Student: A methionine on one of the target's helices sits among several of the binder's aromatic rings. What are these two proteins?

Tutor: The target is multifunctional methyltransferase subunit TRM112-like protein, from Protostomia, and the binder is a nanobody. Every structure and every effect on binding here comes from a computational prediction, with nothing measured.

Student: So the target sequence is: MKLLTHNMLTSNIIKGVTKGFPLKIVAKKVEVKEVDYNAAFIIKTLSRVDWPALHQAAIEVGHGEELPDELGEDFKENDTLLKKIHNALLQVEVIDGDLVCPESGRTFPISNGIPNMLLLEHEVGN

And the starting nanobody, numbered sequentially, is: QVQLQESGGGLVQAGGSLRLSCAASGTLSDDYNMGWYRQAPGKEREFVATIFFIGDTAYADSVKGRFTISRDNAKNTVYLQMNSLKPEDTAVYYCAVYVGFRFGVPTDPDYWGQGTQVTVSS

The two are predicted to dock like this:
């Protein structure tokens, strides 16, 4: 699971959950895999990314020191920062672990880089 | 406006394989997600698989290890490779597109295809 994918996932679909973002990460195995750098893609994607959620996710998987606490207004001109963001978003992968809903505690396993986000039909109901 | 066209459905014996295709046309951003849903007679529509625009995937437990979702961005096409088919996989299969950035699974897609019938005989 890439951290960009983590930023896209919520557990708000769980019955009675309204604060199911970001999901907590309990990483058991983390790998860094090479992905071709594209600054234009990173800049565009950052307009949609929740930065506090990305920063916290990077901390939880042991890659938080490369990212600032806050994303400055001039990030588009900082090529060194954009490369660090590229690494965190796309190159860091959680291979094995768990995603945890912060409100309900509902756990979703990650196996071989694939999160299991399946809910039973009676668990859905917002 | 987006239009979705499914193909590759049909009748197959249990243990067999099918490959579904869905071609997307119209105006799409380059950061949309695609997925497959299915609806058996008398049942609610259920999630099958999603592929994120960055290539990550997610599957329903009932199909994990048997079904594989993939996409060809050059053709705006998503595929569902279905192996080890069971009679319980009999359904109308719907292609879906999500343009929203954050979603739970399942989420209401922004666009639906018309569906393609898959029938698995024993």
């Amino acid at each position: 699971m890439k951290l960009l994918t983590h930023n896209m996932l919520t557990s708000n679909i769980i019955k009675g959950v309204t604060k199911g973002f970001p999901l907590k990460i309990v990483a058991k195995k983390v790998e860094v895999k090479e992905v071709d750098y594209n600054a234009a893609f990173i800049i565009k994607t950052l307009s949609r990314v929740d930065w506090p959620a990305l920063h916290q996710a990077a901390i939880e998987v042991g890659h938080g020191e490369e990212l600032p606490d806050e994303l400055g207004e001039d990030f588009k001109e900082n090529d060194t920062l954009l490369k660090k963001i590229h690494n965190a978003l796309l190159q860091v992968e959680v291979i094995d672990g768990d995603l945890v809903c912060p409100e309900s505690g509902r756990t979703f396993p990650i196996s071989n880089g694939i999160p299991n986000m399946l809910l039973l039909e009676h668990e859905v109901g917002n | 406006q987006v239009q979705l066209q499914e193909s590759g459905g049909g009748l197959v014996q249990a243990g067999g394989s099918l490959r579904l295709s869905c071609a997307a046309s119209g105006t799409l951003s380059d950061d949309y997600n695609m997925g497959w849903y299915r609806q058996a007679p008398g049942k609610e529509r259920e999630f099958v698989a999603t592929i994120f625009f960055i290539g990550d995937t997610a599957y329903a437990d009932s199909v994990k290890g048997r079904f594989t979702i993939s996409r060809d961005n050059a053709k705006n096409t998503v595929y569902l490779q279905m192996n080890s088919l069971k009679p319980e996989d009999t359904a109308v299969y719907y292609c879906a597109v999500y343009v929203g950035f954050r979603f739970g699974v399942p989420t209401d897609p922004d666009y639906w295809g018309q569906g393609t019938q898959v029938t698995v005989s024993s």

How do they meet?

Tutor: That methionine, target Met8, touches binder Phe52 and Phe53 in the CDR2 loop, and Phe101 and Phe103 in CDR3. From CDR1, Asp30 and Asp31 form salt bridges with target Lys44 and Arg48. Each candidate carries replacements in the binder and is compared with the baseline, the best design so far.

Student: Take p.Phe103Tyr with p.Pro106Gly. Phe103 lies against target Met8 and makes backbone hydrogen bonds with Met8 and Thr10, while Pro106 rests on target Ile13. What happens?

Tutor: The candidate is level with the baseline by the score, so neither replacement is kept. Tyr103 retains the backbone bonds and leans on target Leu9, Gly106 only grazes Ile13, and binder Tyr59 gains a backbone bond with target Met117. The small changes may offset each other.

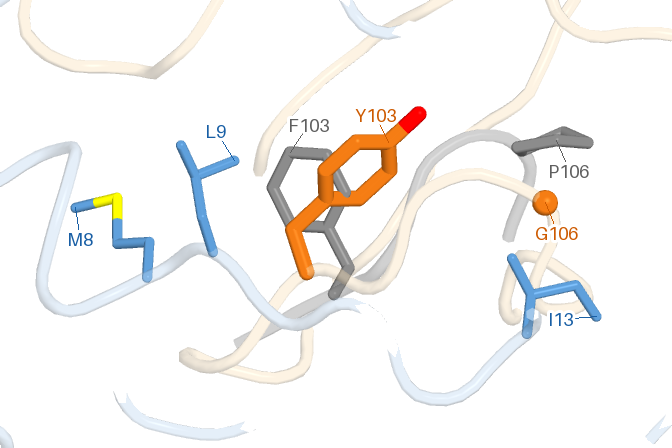
p.Phe103Tyr and p.Pro106Gly near target Met8, Leu9 and Ile13, with old side chains gray, new ones orange and target residues blue. These views use one predicted model apiece and draw its polar contacts as dashes; the text counts only contacts that most of the models share.

Student: What about p.Asp31Leu with p.Phe53Leu? Asp31 pairs with target Arg48, and Phe53 contacts target Leu4, Met8 and Phe41.

Tutor: By the score, that is inferior, and no reliable binding arrangement emerges. Leucine can supply neither the negative charge nor the flat ring, so either loss could be responsible.

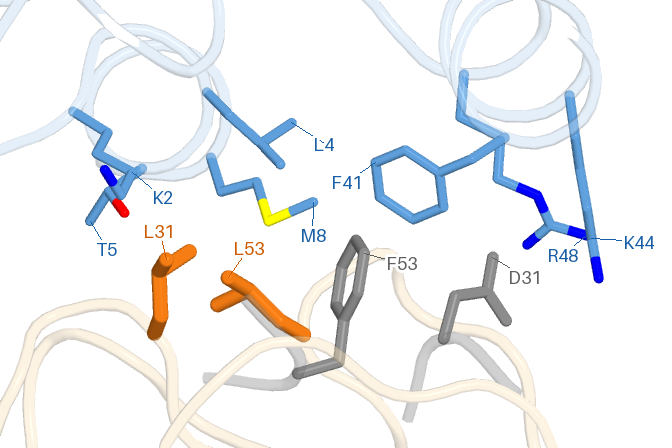
p.Phe53Leu and p.Asp31Leu with target Leu4, Met8, Phe41 and Arg48.

Student: And p.Ile54Val, p.Thr57Ala and p.Phe103Tyr? Ile54 sits against target Lys2, Leu4, Thr5 and Leu90, Thr57 brushes Ile114 and Pro115, and Phe103 has its Met8 and Thr10 contacts.

Tutor: The score is comparable, and the baseline stands. Val54 loses only Thr5, Ala57 brushes the same partners, and Tyr103 keeps the backbone bonds. Valine, branched and nonpolar like isoleucine, apparently fills enough of the space.

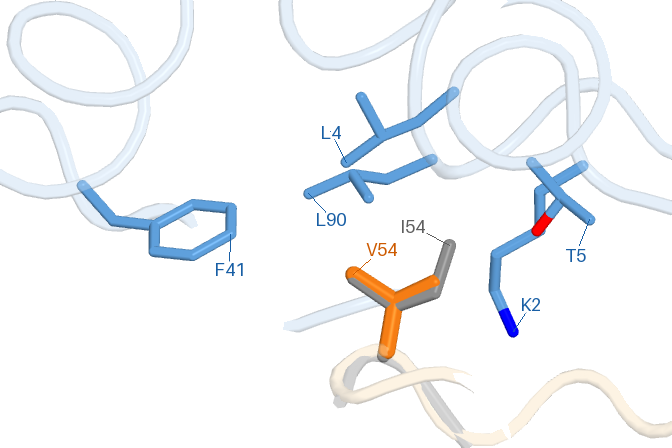
p.Ile54Val among target Lys2, Leu4, Thr5 and Leu90.

Student: Suppose p.Asp30Ser joins p.Asp31Leu and p.Phe53Leu. That involves the salt bridges to target Lys44 and Arg48, and the ring beside Met8.

Tutor: This candidate is far inferior by the score, and its placement is uncertain. The drop exceeds that without p.Asp30Ser, hinting that charge opposite Lys44 helps, although neither model offers trustworthy contacts.

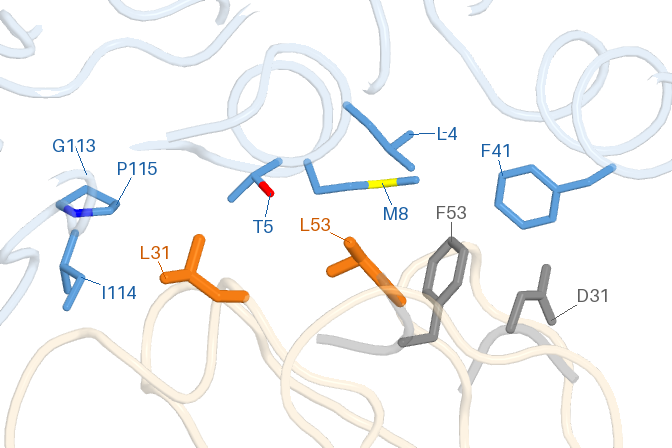
p.Phe53Leu and p.Asp31Leu shown with target Leu4, Met8, Phe41 and Ile114.

Student: How does p.Ile54Val fare with p.Arg102Lys? Ile54 has its patch around target Leu4. Arg102 touches target Phe21 and hydrogen-bonds to Asn7 and the backbones of Asn7 and Arg48.

Tutor: They leave the score about unchanged and are not adopted. Val54 now holds only Leu4, and binder Pro106 leaves Ile13. Lys102 lies against target Thr10 and Phe21 without arginine's hydrogen bonds, so a long, positive side chain may be enough there.

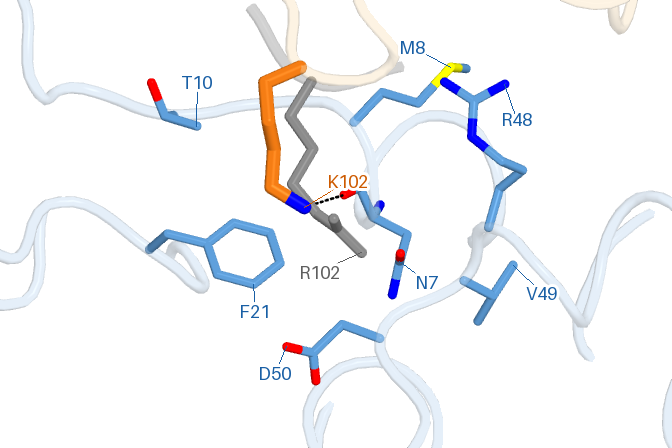
p.Arg102Lys near target Asn7, Thr10, Phe21 and Arg48.

Student: Consider p.Phe53His with p.Ala58Ile. Phe53 meets target Leu4, Met8 and Phe41, and Ala58 just reaches target Pro115.

Tutor: The pair is far superior by the score and becomes the baseline. His53 keeps Met8 and Phe41, Ile58 settles against Pro115 and target Met117, and binder Ile54 gains a backbone hydrogen bond to target Lys2. Isoleucine plausibly covers nonpolar surface that alanine leaves open, but the two replacements arrive together.

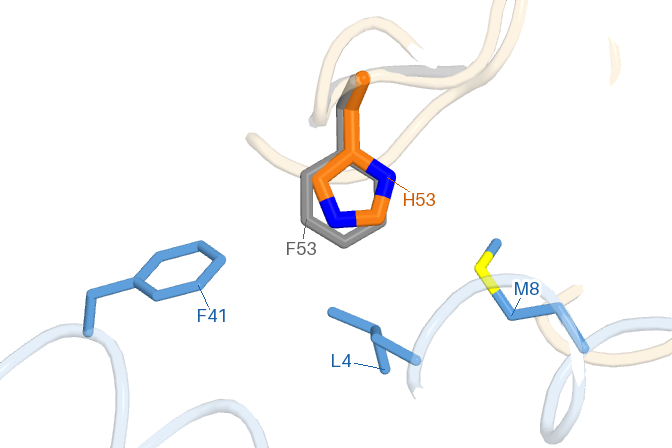
p.Phe53His beside target Leu4, Met8 and Phe41.

Student: In CDR3, Gly104 skims target Thr10, and Thr107 has no lasting partner. What do p.Gly104Ser and p.Thr107Gly do?

Tutor: They give a candidate superior by the score, and both carry forward. Ser104 hydrogen-bonds to Thr10 and to the backbones of target Thr10 and Ile13, also nestling against Ile13. Gly107 grazes Ile13, while binder Val105 loosens from Met117. A small hydroxyl seems suited to this target loop, though glycine's flexibility could also contribute.

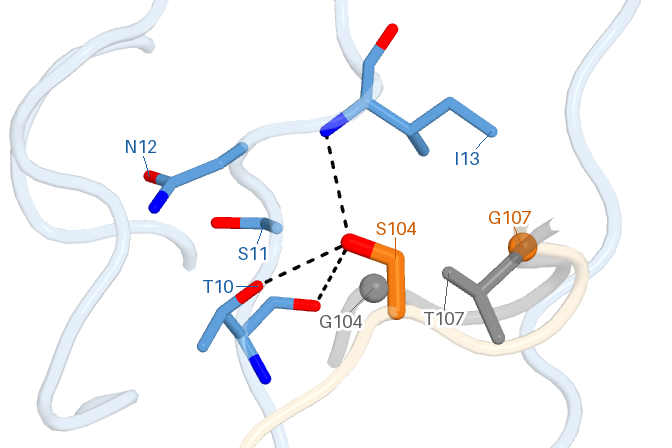
p.Gly104Ser and p.Thr107Gly along target Thr10, Ser11, Asn12 and Ile13.

Student: Then p.His53Met with p.Ile58Glu? His53 contacts target Met8 and Phe41, and Ile58 covers Pro115 and Met117.

Tutor: Far inferior by the score, with no dependable pose. Burying glutamate's charge against nonpolar residues is probably costly, and so may be the loss of the ring at 53.

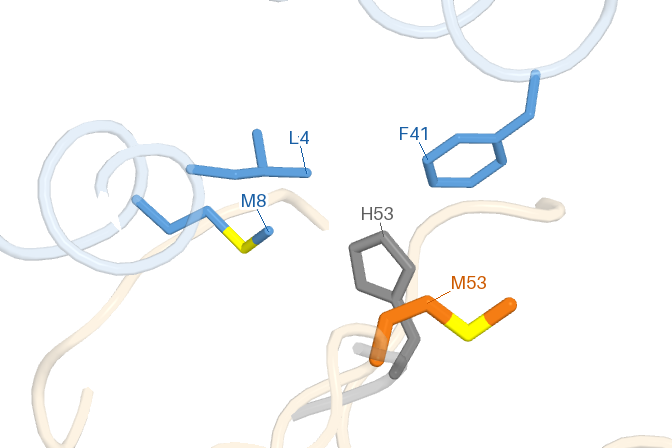
p.His53Met laid onto the earlier design's pose, near target Leu4, Met8 and Phe41.

Student: What of p.His53Phe with p.Thr57Ala? His53 still has target Met8 and Phe41, and Thr57 lightly touches Ile114 and Pro115.

Tutor: By the score it is a tie, so the baseline remains. Both positions keep their partners, although a few contacts elsewhere go, including binder Ile54's bond to target Lys2. Either ring seems acceptable, which points to Ile58 as the likelier source of the earlier gain.

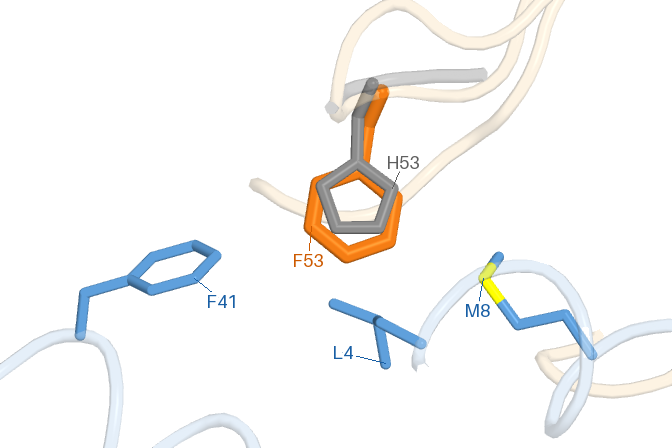
p.His53Phe against target Leu4, Met8 and Phe41.

Student: Binder Phe52 spans target Thr5, Met8 and Leu9, and Val105 now skims Leu9 and Met117. How about p.Phe52Leu and p.Val105Ser?

Tutor: The score marks this as far inferior. Leu52 misses Leu9, and Ser105 makes only glancing contacts. Binder His53 also loses target Phe41, and Ile54 loses Lys2. The larger ring may seat the whole of CDR2, but the serine's share cannot be separated out.

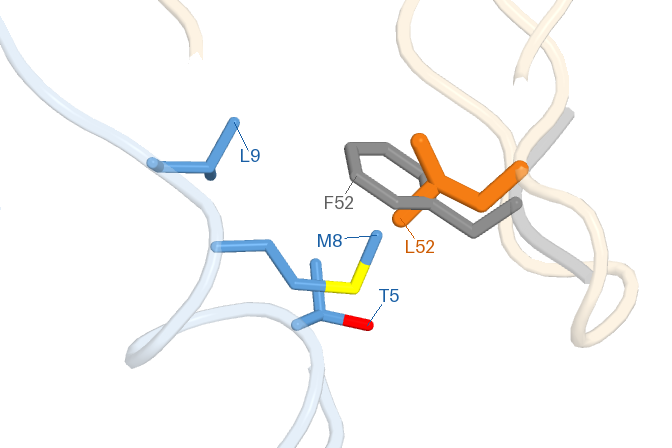
p.Phe52Leu with target Thr5, Met8 and Leu9.

Student: Take p.Arg102Tyr, p.Phe103Tyr and p.Ser104His. These residues hydrogen-bond to the target, Arg102 at Asn7 and Arg48, Phe103 at Met8 and Thr10, and Ser104 at Thr10 and Ile13.

Tutor: Together they are inferior by the score. Tyr103 preserves its backbone bonds. Tyr102 rests on target Met8, Thr10 and Phe21, and His104 on Thr10 and Ile13, but neither makes hydrogen bonds. Ring packing apparently fails to compensate for the lost charge and polar contacts.

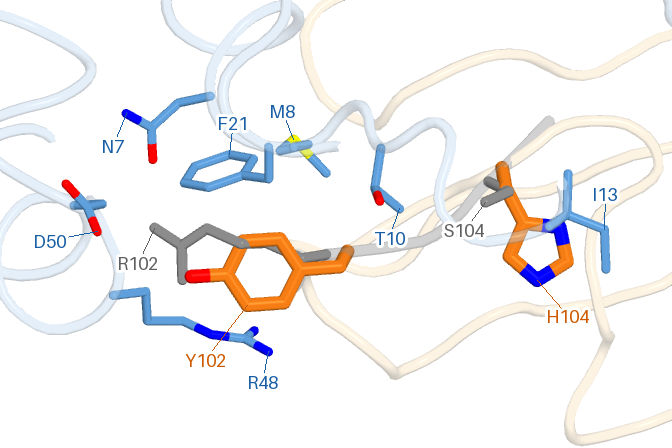
p.Arg102Tyr and p.Ser104His near target Asn7, Thr10, Ile13 and Phe21.

Student: And p.Tyr32Asn, p.Asn33Ser and p.Phe103Tyr? In CDR1, Tyr32 has no stable partner and Asn33 grazes target Met8. Phe103 pairs with the backbone of Met8 and Thr10.

Tutor: This candidate is superior by the score, and all three enter the baseline. The contacts do not explain why. Those of Asn32, Ser33 and Tyr103 are unchanged, while binder Ile54 loses target Thr5 and Ile58 loses Met117. An indirect effect on loop shape is possible.

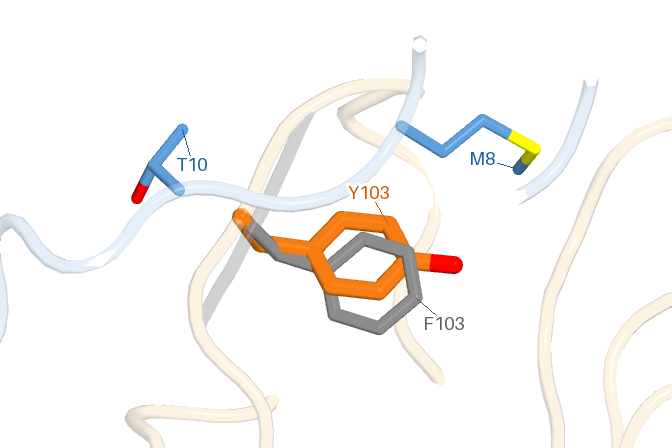
p.Phe103Tyr alongside target Met8 and Thr10.

Student: What comes of p.Ile54Met with p.Ser104Gln? Ile54 touches target Lys2, Leu4 and Leu90, with a backbone bond to Lys2. Ser104 now bonds to target Thr10, Asn12 and Ile13.

Tutor: An inferior result by the score. Met54 adds Thr5 but loses the backbone bond, and Gln104 keeps only the hydrogen bond to Ile13. Binder Arg102 also loses bonds to target Asn7 and Arg48. Glutamine may be too long to sit snugly, though methionine could share the blame.

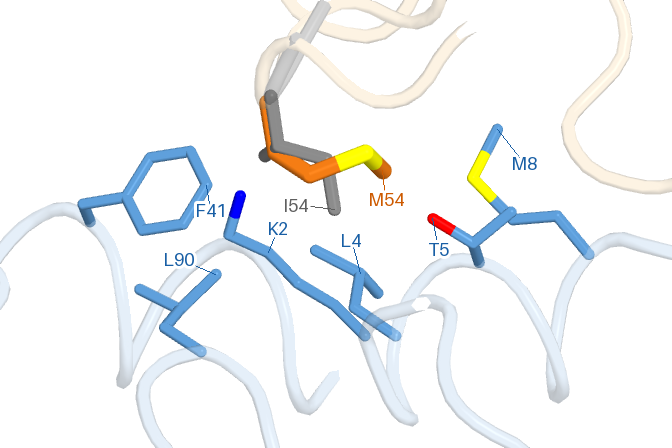
p.Ile54Met among target Lys2, Leu4, Thr5 and Leu90.

Student: How about p.Arg102Asn and p.Gly107Lys? Arg102 bonds to target Asn7 and Arg48 and lies across Met8, Thr10 and Phe21. Gly107 brushes target Ile13.

Tutor: By the score, the candidate is far inferior. Asn102 merely skims Met8 and Thr10, Lys107 finds no consistent partner, and binder Ser104 loses its bonds to target Asn12 and Ile13. Short, neutral asparagine probably cannot stand in for arginine, and lysine may disturb the loop.

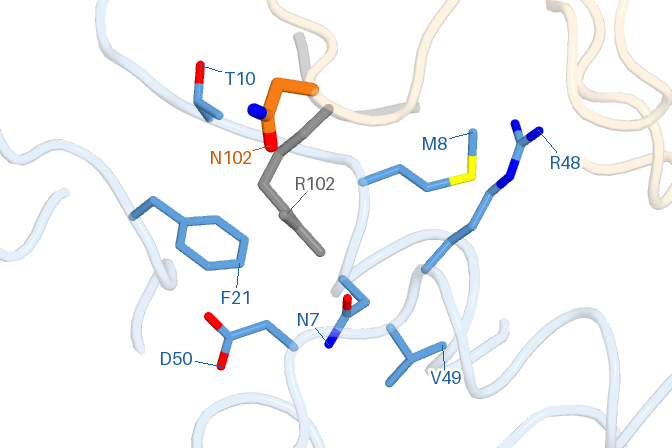
p.Arg102Asn near target Asn7, Met8, Thr10, Phe21 and Arg48.

Student: And p.Arg102Met with p.Tyr103Ser? Arg102 has those same partners, and Tyr103 makes the backbone bonds with target Met8 and Thr10.

Tutor: That too is far inferior by the score. Met102 only grazes Met8, and Ser103 loses the backbone pairing, although binder Val105 picks up a bond with Thr10. Length without charge seems insufficient at 102, and a ring at 103 may help position the backbone. Either could account for the fall.

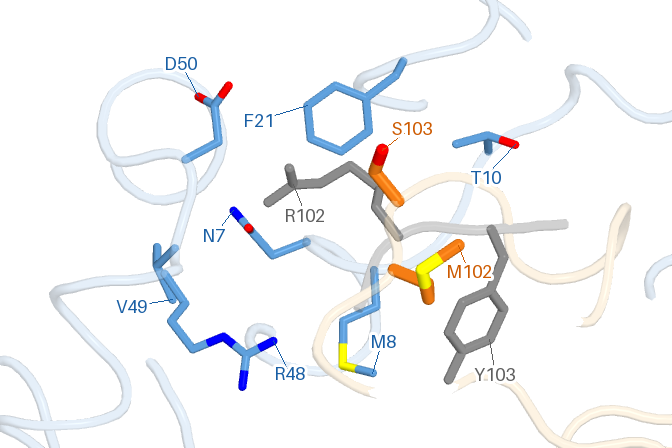
p.Arg102Met and p.Tyr103Ser with target Asn7, Met8, Thr10 and Phe21.

Student: What about p.Phe52Gly and p.Phe101Gly? Phe52 covers target Thr5, Met8 and Leu9, and Phe101 contacts target Leu4, Met8, Arg48 and Val49.

Tutor: The score places it as far inferior, and the model cannot position the binder with confidence. Removing both rings presumably strips away much of the nonpolar enclosure around Met8.

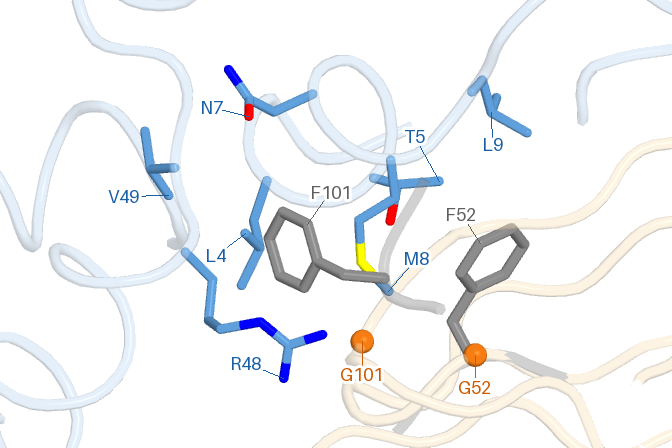
p.Phe101Gly and p.Phe52Gly laid onto the earlier design's pose, around target Leu4, Met8, Leu9 and Val49.

Student: Consider p.Ile54Asn, p.Phe101Leu and p.Tyr103Leu. Ile54 meets target Lys2, Leu4 and Leu90, Phe101 sits between Met8 and Val49, and Tyr103 pairs with Met8 and Thr10.

Tutor: They prove far inferior by the score, again without a credible pose. A polar amide likely suits the leucine patch poorly, and leucines may not fill the rings' space, but the individual effects are unresolved.

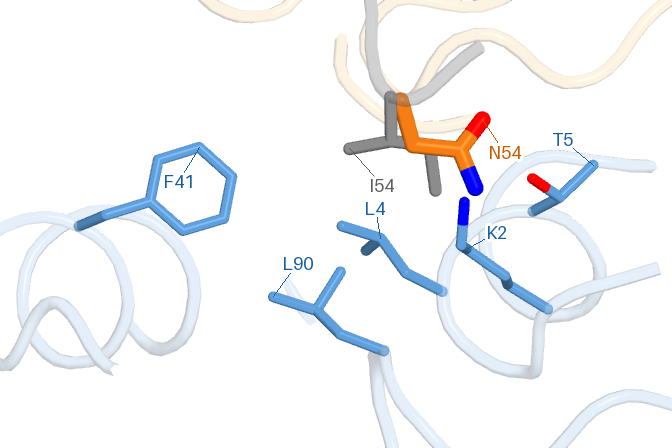
p.Ile54Asn laid onto the earlier design's pose, near target Lys2, Leu4, Thr5 and Leu90.

Student: Which design is best overall?

Tutor: The baseline carrying p.Tyr32Asn, p.Asn33Ser, p.Phe53His, p.Ala58Ile, p.Phe103Tyr, p.Gly104Ser and p.Thr107Gly. It is far superior to the start by the score, with a confidently predicted interface.

Its sequence is: QVQLQESGGGLVQAGGSLRLSCAASGTLSDDNSMGWYRQAPGKEREFVATIFHIGDTIYADSVKGRFTISRDNAKNTVYLQMNSLKPEDTAVYYCAVYVGFRYSVPGDPDYWGQGTQVTVSS

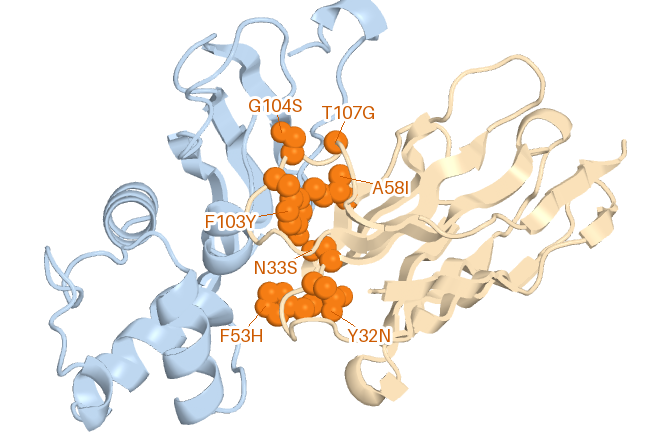
The whole final complex, with the target pale blue, the binder pale orange and side chains that differ from the start as orange spheres.

Student: So what does this target want from a binder?

Tutor: The predictions favor rings around target Met8: phenylalanine at binder positions 52 and 101, and histidine or phenylalanine at 53. Phenylalanine or tyrosine at 103 preserves the backbone pairing. They also favor branched nonpolar residues at 54, against target Leu4, and at 58, against Pro115. Position 102 suits arginine or lysine, and 104 suits a small serine that hydrogen-bonds to the target loop from Thr10 to Ile13. Aspartates at 30 and 31 complement target Lys44 and Arg48.

Candidates fare worse when they give up those rings or aspartates, make 54 polar or 58 charged, neutralize 102, or put something larger than serine at 104. Since replacements always come in groups, each of these preferences remains an inference about predicted binding.